The binder covers a mostly helical surface of a DUF6624 domain-containing protein from Acetobacteraceae, where nonpolar side chains lie among charged and polar ones. Every structure and outcome described here is a computational prediction, and none comes from an assay.

Target: MAMFNTDWDNSQWVRGILKTHGWTRIVKAGKKSSRMMWLLIQHADNDPALQVMALRQIEPLMKTGQFDKADYALLTDRVSLATVGTQYYGSQLSCQHNHYAPFSLDAKGSDPKVLDARRASMGLMSEAKYLTYLPPHC

Starting 73-residue minibinder: MIFFLLFDLDELSDIMKEKNISPEEAVDNYLSDLISNGDIDLDDEDYEEARRIGIRMVKYYRQQLEKYKKQKQ

Modelled complex:
């Protein structure tokens, strides 16, 4: 049976799983399960409390190699942009005058040295190098 | 430090309801508790940034909850 308001209903179902099992159990179920759950959290824009809860559970797992650092960085930036209006790792890009450029960075991350150190800590190449792999126009 | 990860938005929502206080007061109480418990140590500049972020997040979450309630009516 199709549920009206499915984004909220999905987020409530995911909340139950995370509160009952935690992200640790999802990781044990395999990388496919973990990535599918990560995608569900990404789409839960109407439930920022769930998104932050998920990130708080993921952070220690990411630090011990039990969750992909790049996926953590992407989700972190998506949630931060939606809730705070800035991002931390520069992973979210906009089309500015036909060129790719990151959405607003926080004040400290506007310094390229700070941004690239943050990206390196997540195993990401520098922002400038990353942009060179993208089409010249968007 | 990633300040937005400090905030348990469900806990903040519960604090606001229980104490009947504003987002600003709830975030101040929340940060004060974290500091007094020794969970974090923020200088004045970082405190003000964390506070601004927390208030923005709580207001955003309230907006999302209100949208859901209207859709169910």
């Amino acid at each position: 049976m199709a549920m009206f308001n499915t984004d909220w209903d999905n987020s409530q179902w995911v909340r139950g799983i995370l509160k009952t099992h935690g992200w640790t159990r999802i990781v044990k179920a395999g990388k496919k399960s973990s990535r599918m759950m990560w995608l569900l959290i990404q789409h839960a824009d109407n439930d920022p409390a769930l998104q932050v809860m998920a990130l708080r559970q993921i952070e220690p797992l990411m630090k011990t190699g039990q969750f992909d650092k790049a996926d953590y960085a992407l989700l972190t930036d998506r949630v931060s942009l939606a809730t705070v209006g800035t991002q931390y790792y520069g992973s979210q890009l906009s089309c500015q005058h036909n060129h790719y450029a990151p959405f607003s960075l926080d004040a400290k991350g506007s310094d390229p040295k700070v941004l690239d150190a943050r990206r390196a800590s997540m195993g990401l190449m520098s922002e400038a190098k990353y942009l060179t792999y993208l089409p010249p126009h968007c | 430090m990633i300040f937005f990860l400090l905030f348990d938005l469900d806990e903040l929502s519960d604090i606001m309801k229980e104490k009947n206080i504003s987002p600003e007061e709830a975030v101040d109480n929340y940060l004060s508790d974290l500091i007094s418990n020794g969970d974090i140590d923020l200088d004045d500049e970082d405190y003000e940034e964390a506070r601004r972020i927390g208030i923005r997040m709580v207001k955003y979450y309230r907006q999302q909850l209100e949208k859901y309630k209207k859709q169910k009516q």

The binder's N-terminal loop lies along target V52, L55, V79 and Y88. Its first helix meets target A49 and R15, and its third runs from target V84 past P48 to W8. Substitutions are always in the binder, and the starting design serves as the current lead until a mutant outperforms it.

The first mutant combines L9M and Y60S. L9, in the first helix, rests on target P48 and A49, and Y60, in the third, on P48, A82 and T83. With these installed, the binder is predicted to be far inferior, with no reliable placement on the target. Disturbed packing around P48 may be responsible, but neither substitution can be singled out.

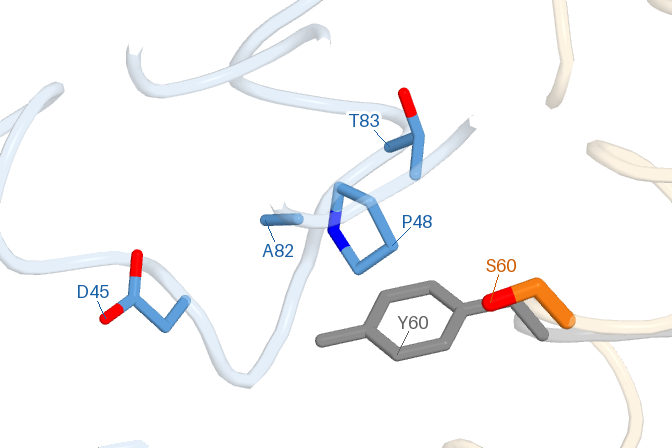
Y60S beside target P48, A82 and T83, with the old side chain gray, the new one orange and target residues blue. In every panel, a dashed line is a polar contact in that particular model; the discussion ignores those that don't recur across predictions.

I2N, Y60K and Y68R change the residues touching target Y88 and Y89, the P48 patch, and W8, respectively. Against the current lead, this mutant likely loses on binding. N2 keeps only Y88, K60 touches P48 and hydrogen-bonds to the A82 backbone, and R68 lacks the hydrogen bond to W8. Binder L9, Y61 and Q64 all leave P48, suggesting a broadly loosened interface.

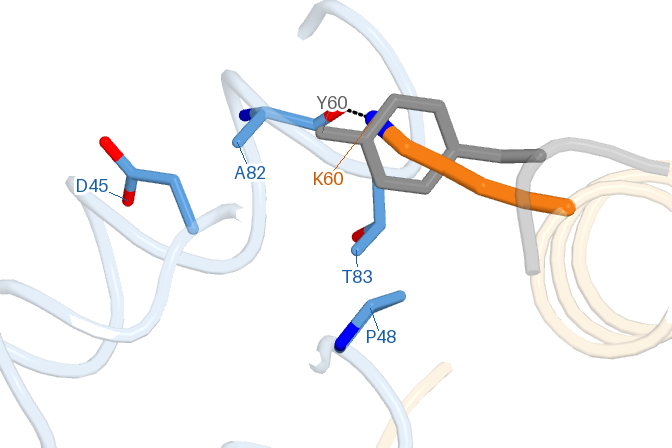
Y60K with target P48, A82 and T83.

L5M and L6I alter loop residues whose backbones hydrogen-bond to target R56; L5 also lies against L55. With this pair, predicted affinity falls. The backbone bonds survive, and M5 adds target Y72 and T76, so the contacts do not explain the decline.

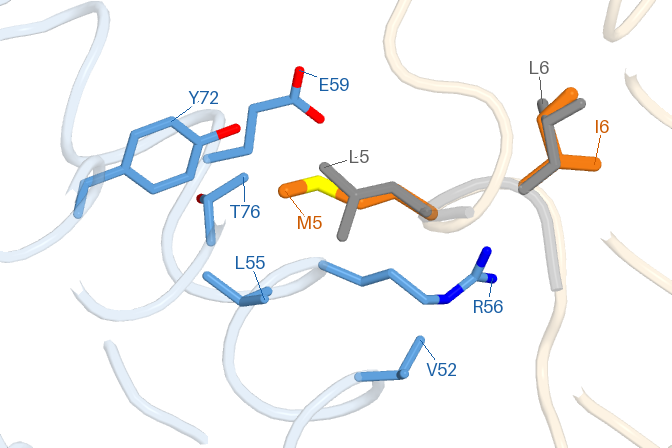
L5M and L6I near target L55, R56, Y72 and T76.

L5A alone shortens the side chain resting on target L55. Upon this substitution, the complex is expected to form much less readily, and no dependable binding mode emerges. Alanine can still make backbone hydrogen bonds, so leucine's nonpolar bulk probably helps hold the loop in place.

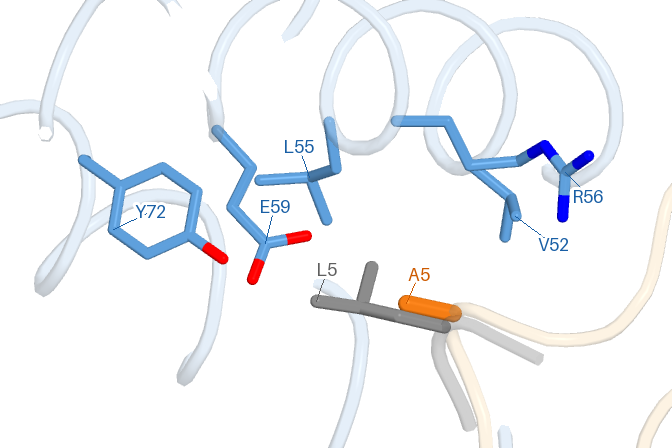
L5A near target V52, L55 and R56.

Q64A trims a third-helix residue that touches target N46 and P48. Here is what it does in the model: it lowers affinity sharply, leaving the binder without a well-defined position. Alanine may be too short to reach this surface, though the modest original contacts hardly account for so large an effect.

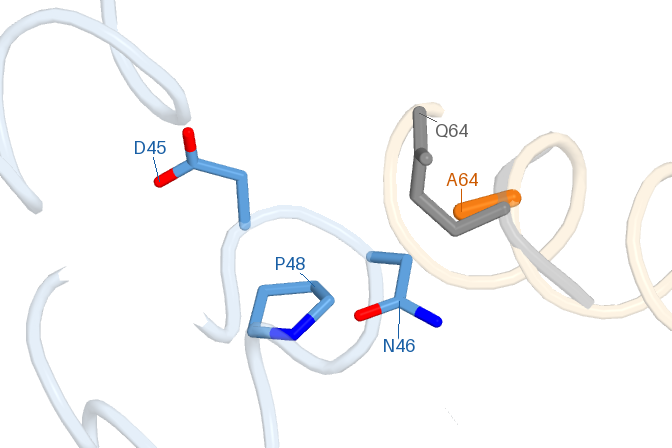
Q64A laid onto the earlier design's pose, beside target N46 and P48.

F4H replaces the loop phenylalanine nestled among target V52, L55, T76, V79 and S80. With it installed, the binder is predicted to be roughly equivalent, and the current lead stands. H4 hydrogen-bonds to target S80, T83 and Y88, plausibly making up for the nonpolar packing it gives up.

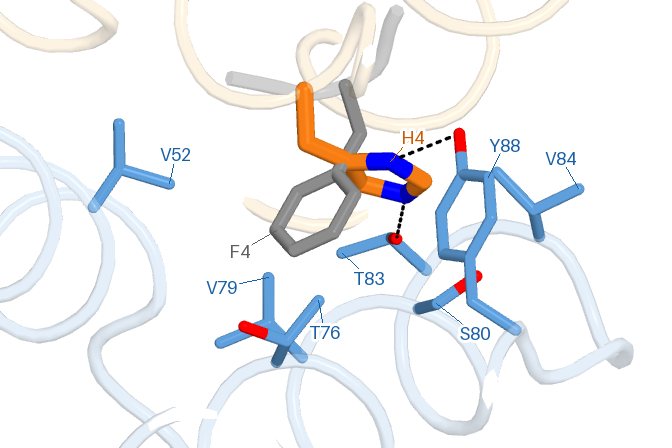
F4H among target V52, V79, S80, T83 and Y88.

I2N returns, now with Y61W. I2 touches target Y88 and Y89, while Y61 hydrogen-bonds to R15 and covers P48 and A49. Against the current lead, the pair likely wins on binding, and both are carried forward. N2 again retains only Y88. W61 gives up the hydrogen bond but extends to target W8 and D47. Its broader ring is a plausible source of the gain, though it is not tested alone.

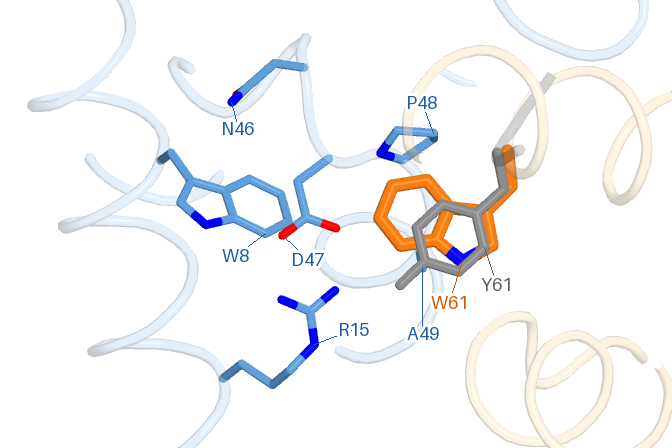
Y61W with target W8, R15, D47, P48 and A49.

F4Y adds a hydroxyl to the binder ring that now contacts target V52, V79, S80 and V84. With it, computed affinity falls steeply, and no convincing complex is found. Since histidine is tolerated here, the trouble is probably tyrosine's extra length in a confined space more than polarity itself.

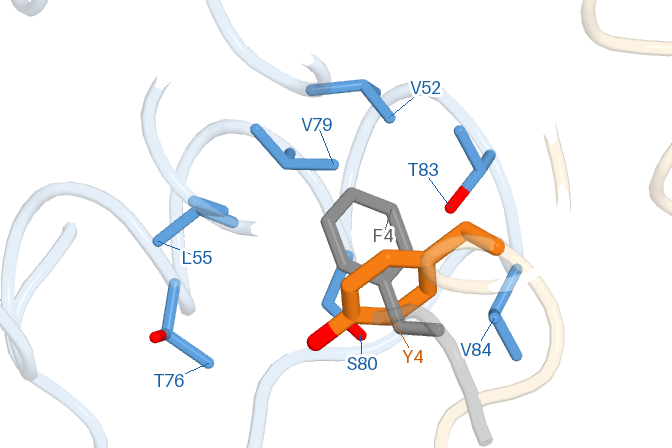
F4Y among target V52, V79, S80 and V84.

L5V, L6F and Y60Q alter the loop segment along target L55 and R56, together with the helix contact on P48, A82 and T83. Upon these substitutions, the complex is predicted to form far less readily, and the binder's placement becomes uncertain. A shortened position 5 echoes L5A, but any of the three could contribute.

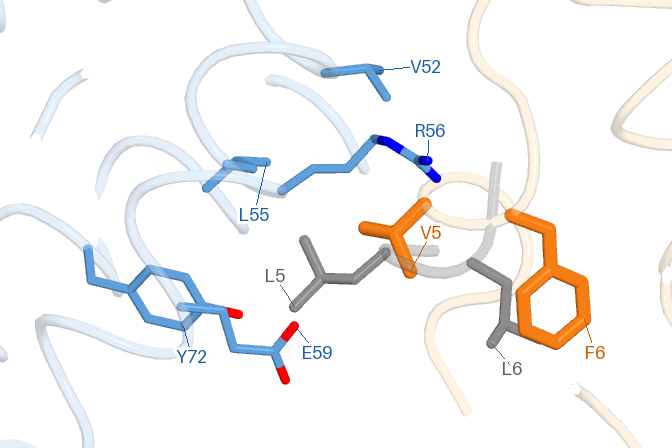
L5V and L6F near target L55 and R56.

D10N neutralizes the first-helix aspartate that forms salt bridges with target R15 and K19. Its modelled effect is to lower affinity. N10 manages only a hydrogen bond to R15. Because the side chains are nearly the same size, the lost attraction to this basic patch is the likely cause.

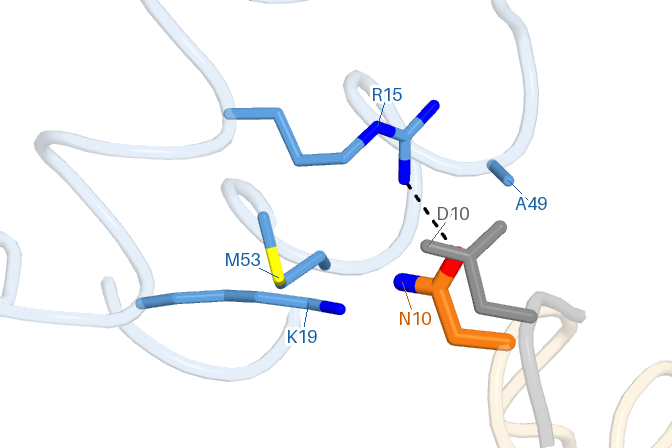
D10N facing target R15 and K19.

R56H and Q71S both fall in the third helix. Binder R56 lies against target V84 and hydrogen-bonds to its backbone, and Q71 touches the target's F4. With both installed, the binder is expected to prove inferior. H56 still touches V84 but bonds to the T83 backbone instead, while S71 adds a hydrogen bond to target N5. Histidine's shorter reach may matter, although the two effects cannot be separated.

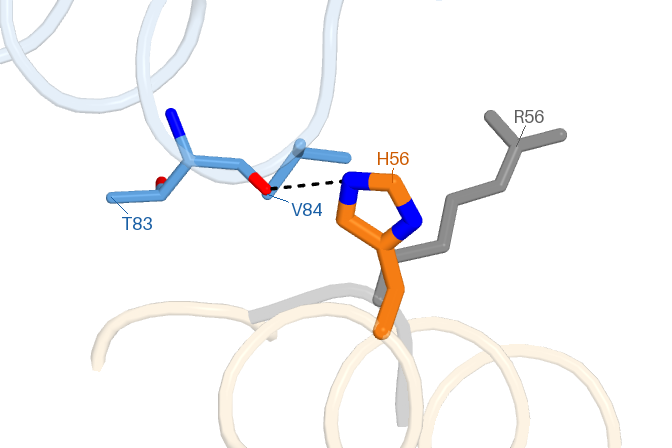
R56H beside target T83 and V84.

L5T, L6Q and Y68F change both ends of the interface: the loop on target L55 and R56, and the tyrosine that now touches W8 and hydrogen-bonds to the N46 backbone. Against the current lead, this mutant likely loses on binding. The binder shifts, T5 only grazes the target, and binder F4 leaves V52 and V79. F68 meets target D7, W8 and N46 without a hydrogen bond. A poorly anchored loop would fit these changes, though no substitution is isolated.

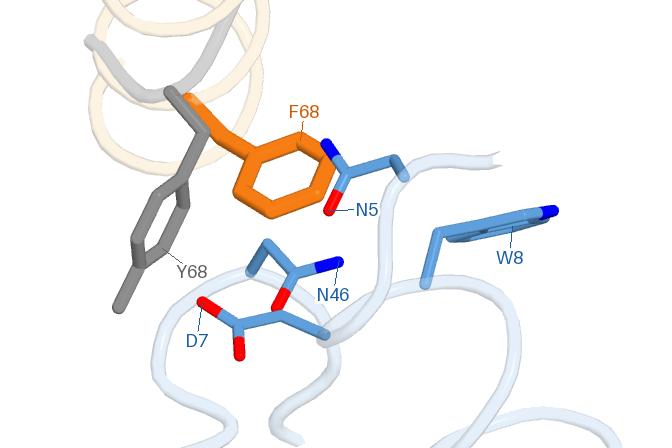
Y68F near target D7, W8 and N46, with the old binder laid onto the new pose.

R56K exchanges the binder's arginine on target V84 for another long, basic residue. With it, predicted affinity rises, and this mutant becomes the current lead. K56 preserves both the packing and the backbone hydrogen bond, and binder Q64 regains P48, a contact absent since the I2N and Y61W mutant. Lysine's slimmer tip may fit more easily, but the contacts offer little explanation.

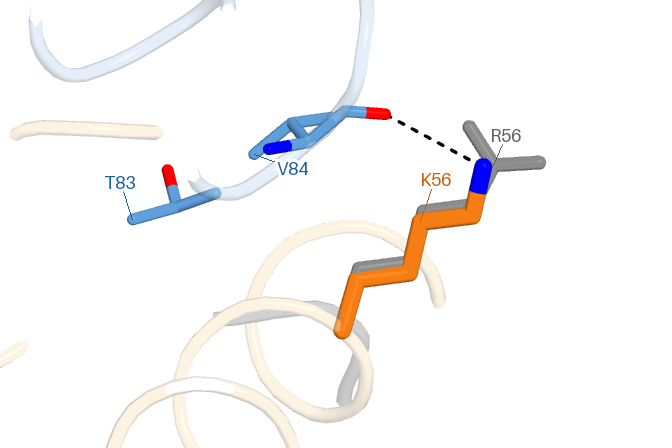
R56K beside target T83 and V84.

F4L puts an aliphatic side chain where the binder's ring meets target V52, V79, S80 and V84. Upon this substitution, the complex is expected to form more readily, so L4 is kept. It touches just V79 and S80, but binder N2 gains a backbone hydrogen bond to Y88 and L9 gains contact with P48. The smaller residue may let its neighbors settle closer.

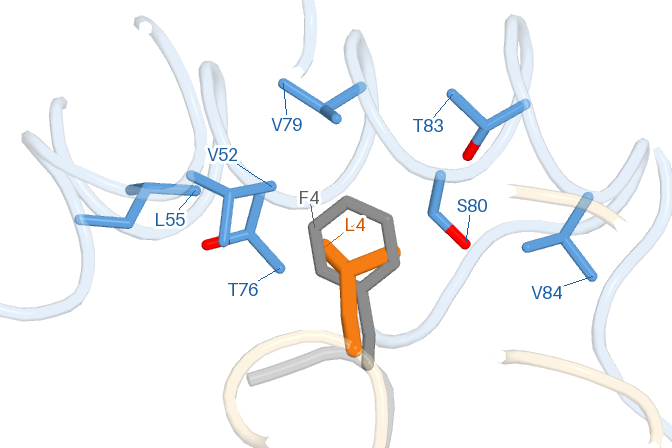
F4L among target V52, V79, S80 and V84.

M57A, Y60A and Y68H shrink three residues of the third helix. M57 touches target T83; Y60 covers P48, A82 and T83 and bonds to the D45 backbone; Y68 contacts target F4 and hydrogen-bonds to W8. Together they raise modelled affinity, and all three join the current lead. A57 only brushes T83, A60 rests on it, and H68 keeps the W8 bond. Binder L4 and L9 reach V52, and W61 reaches R15. Less bulk may allow closer seating, but the credit belongs to the set.

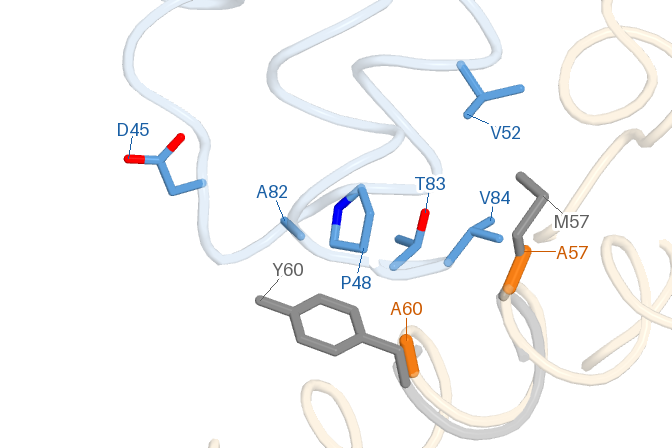
Y60A and M57A near target P48, A82, T83 and V84.

H68K replaces the histidine that lies against target W8 and hydrogen-bonds to it. With it installed, the binder is predicted to be about equivalent, so H68 stays. K68 touches W8 and N46 without that bond, which suggests that packing can compensate for it.

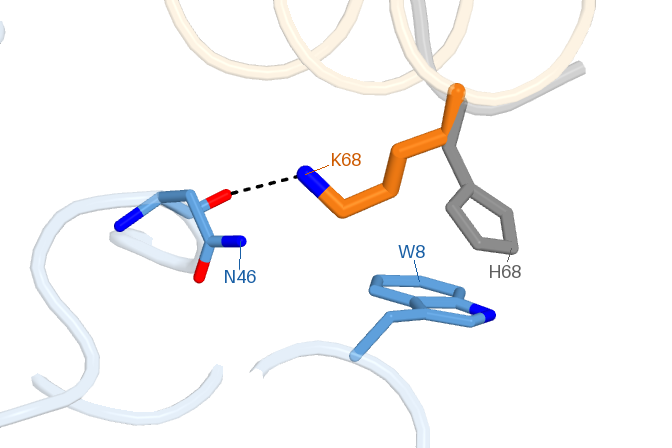
H68K beside target W8 and N46.

The best design overall carries I2N, F4L, R56K, M57A, Y60A, Y61W and Y68H. It is predicted to bind far better than the starting design, and its interface is modelled with confidence.

Final binder: MNFLLLFDLDELSDIMKEKNISPEEAVDNYLSDLISNGDIDLDDEDYEEARRIGIKAVKAWRQQLEKHKKQKQ

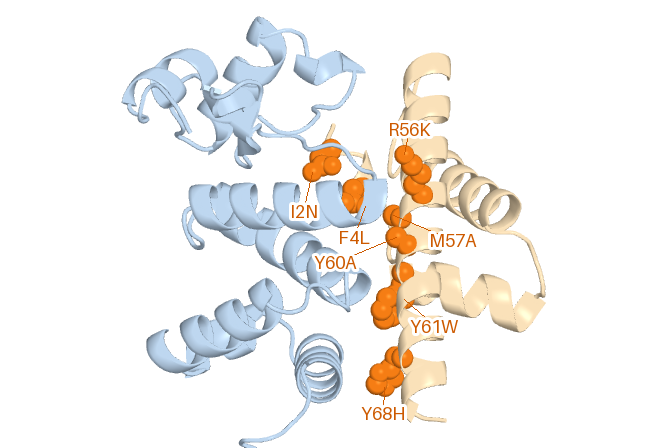
The final complex, with the target pale blue, the binder pale orange and side chains that differ from the start as orange spheres.

The predictions favor a binder loop anchored by leucines, with L4 on target V52, V79 and S80, and L5 on L55 and Y72 with its backbone bonded to target R56. They disfavor tyrosine at position 4 and alanine at 5, and every mutant that replaces L5 does worse. In the first helix, they favor an acidic position 10 facing target R15 and K19 over a neutral amide.

Along the third helix, they favor lysine at 56 against target V84, and glutamine over alanine at 64 beside N46. Tryptophan at 61, spanning target W8 to A49, and alanines at 57 and 60 near T83 are favored too, though only tested in combinations; mutants with polar replacements at 60 all do worse, also in combinations. Position 68 accepts histidine or lysine against W8. Across this surface, side-chain fit and complementary charge appear to matter more to predicted binding than simply adding contacts.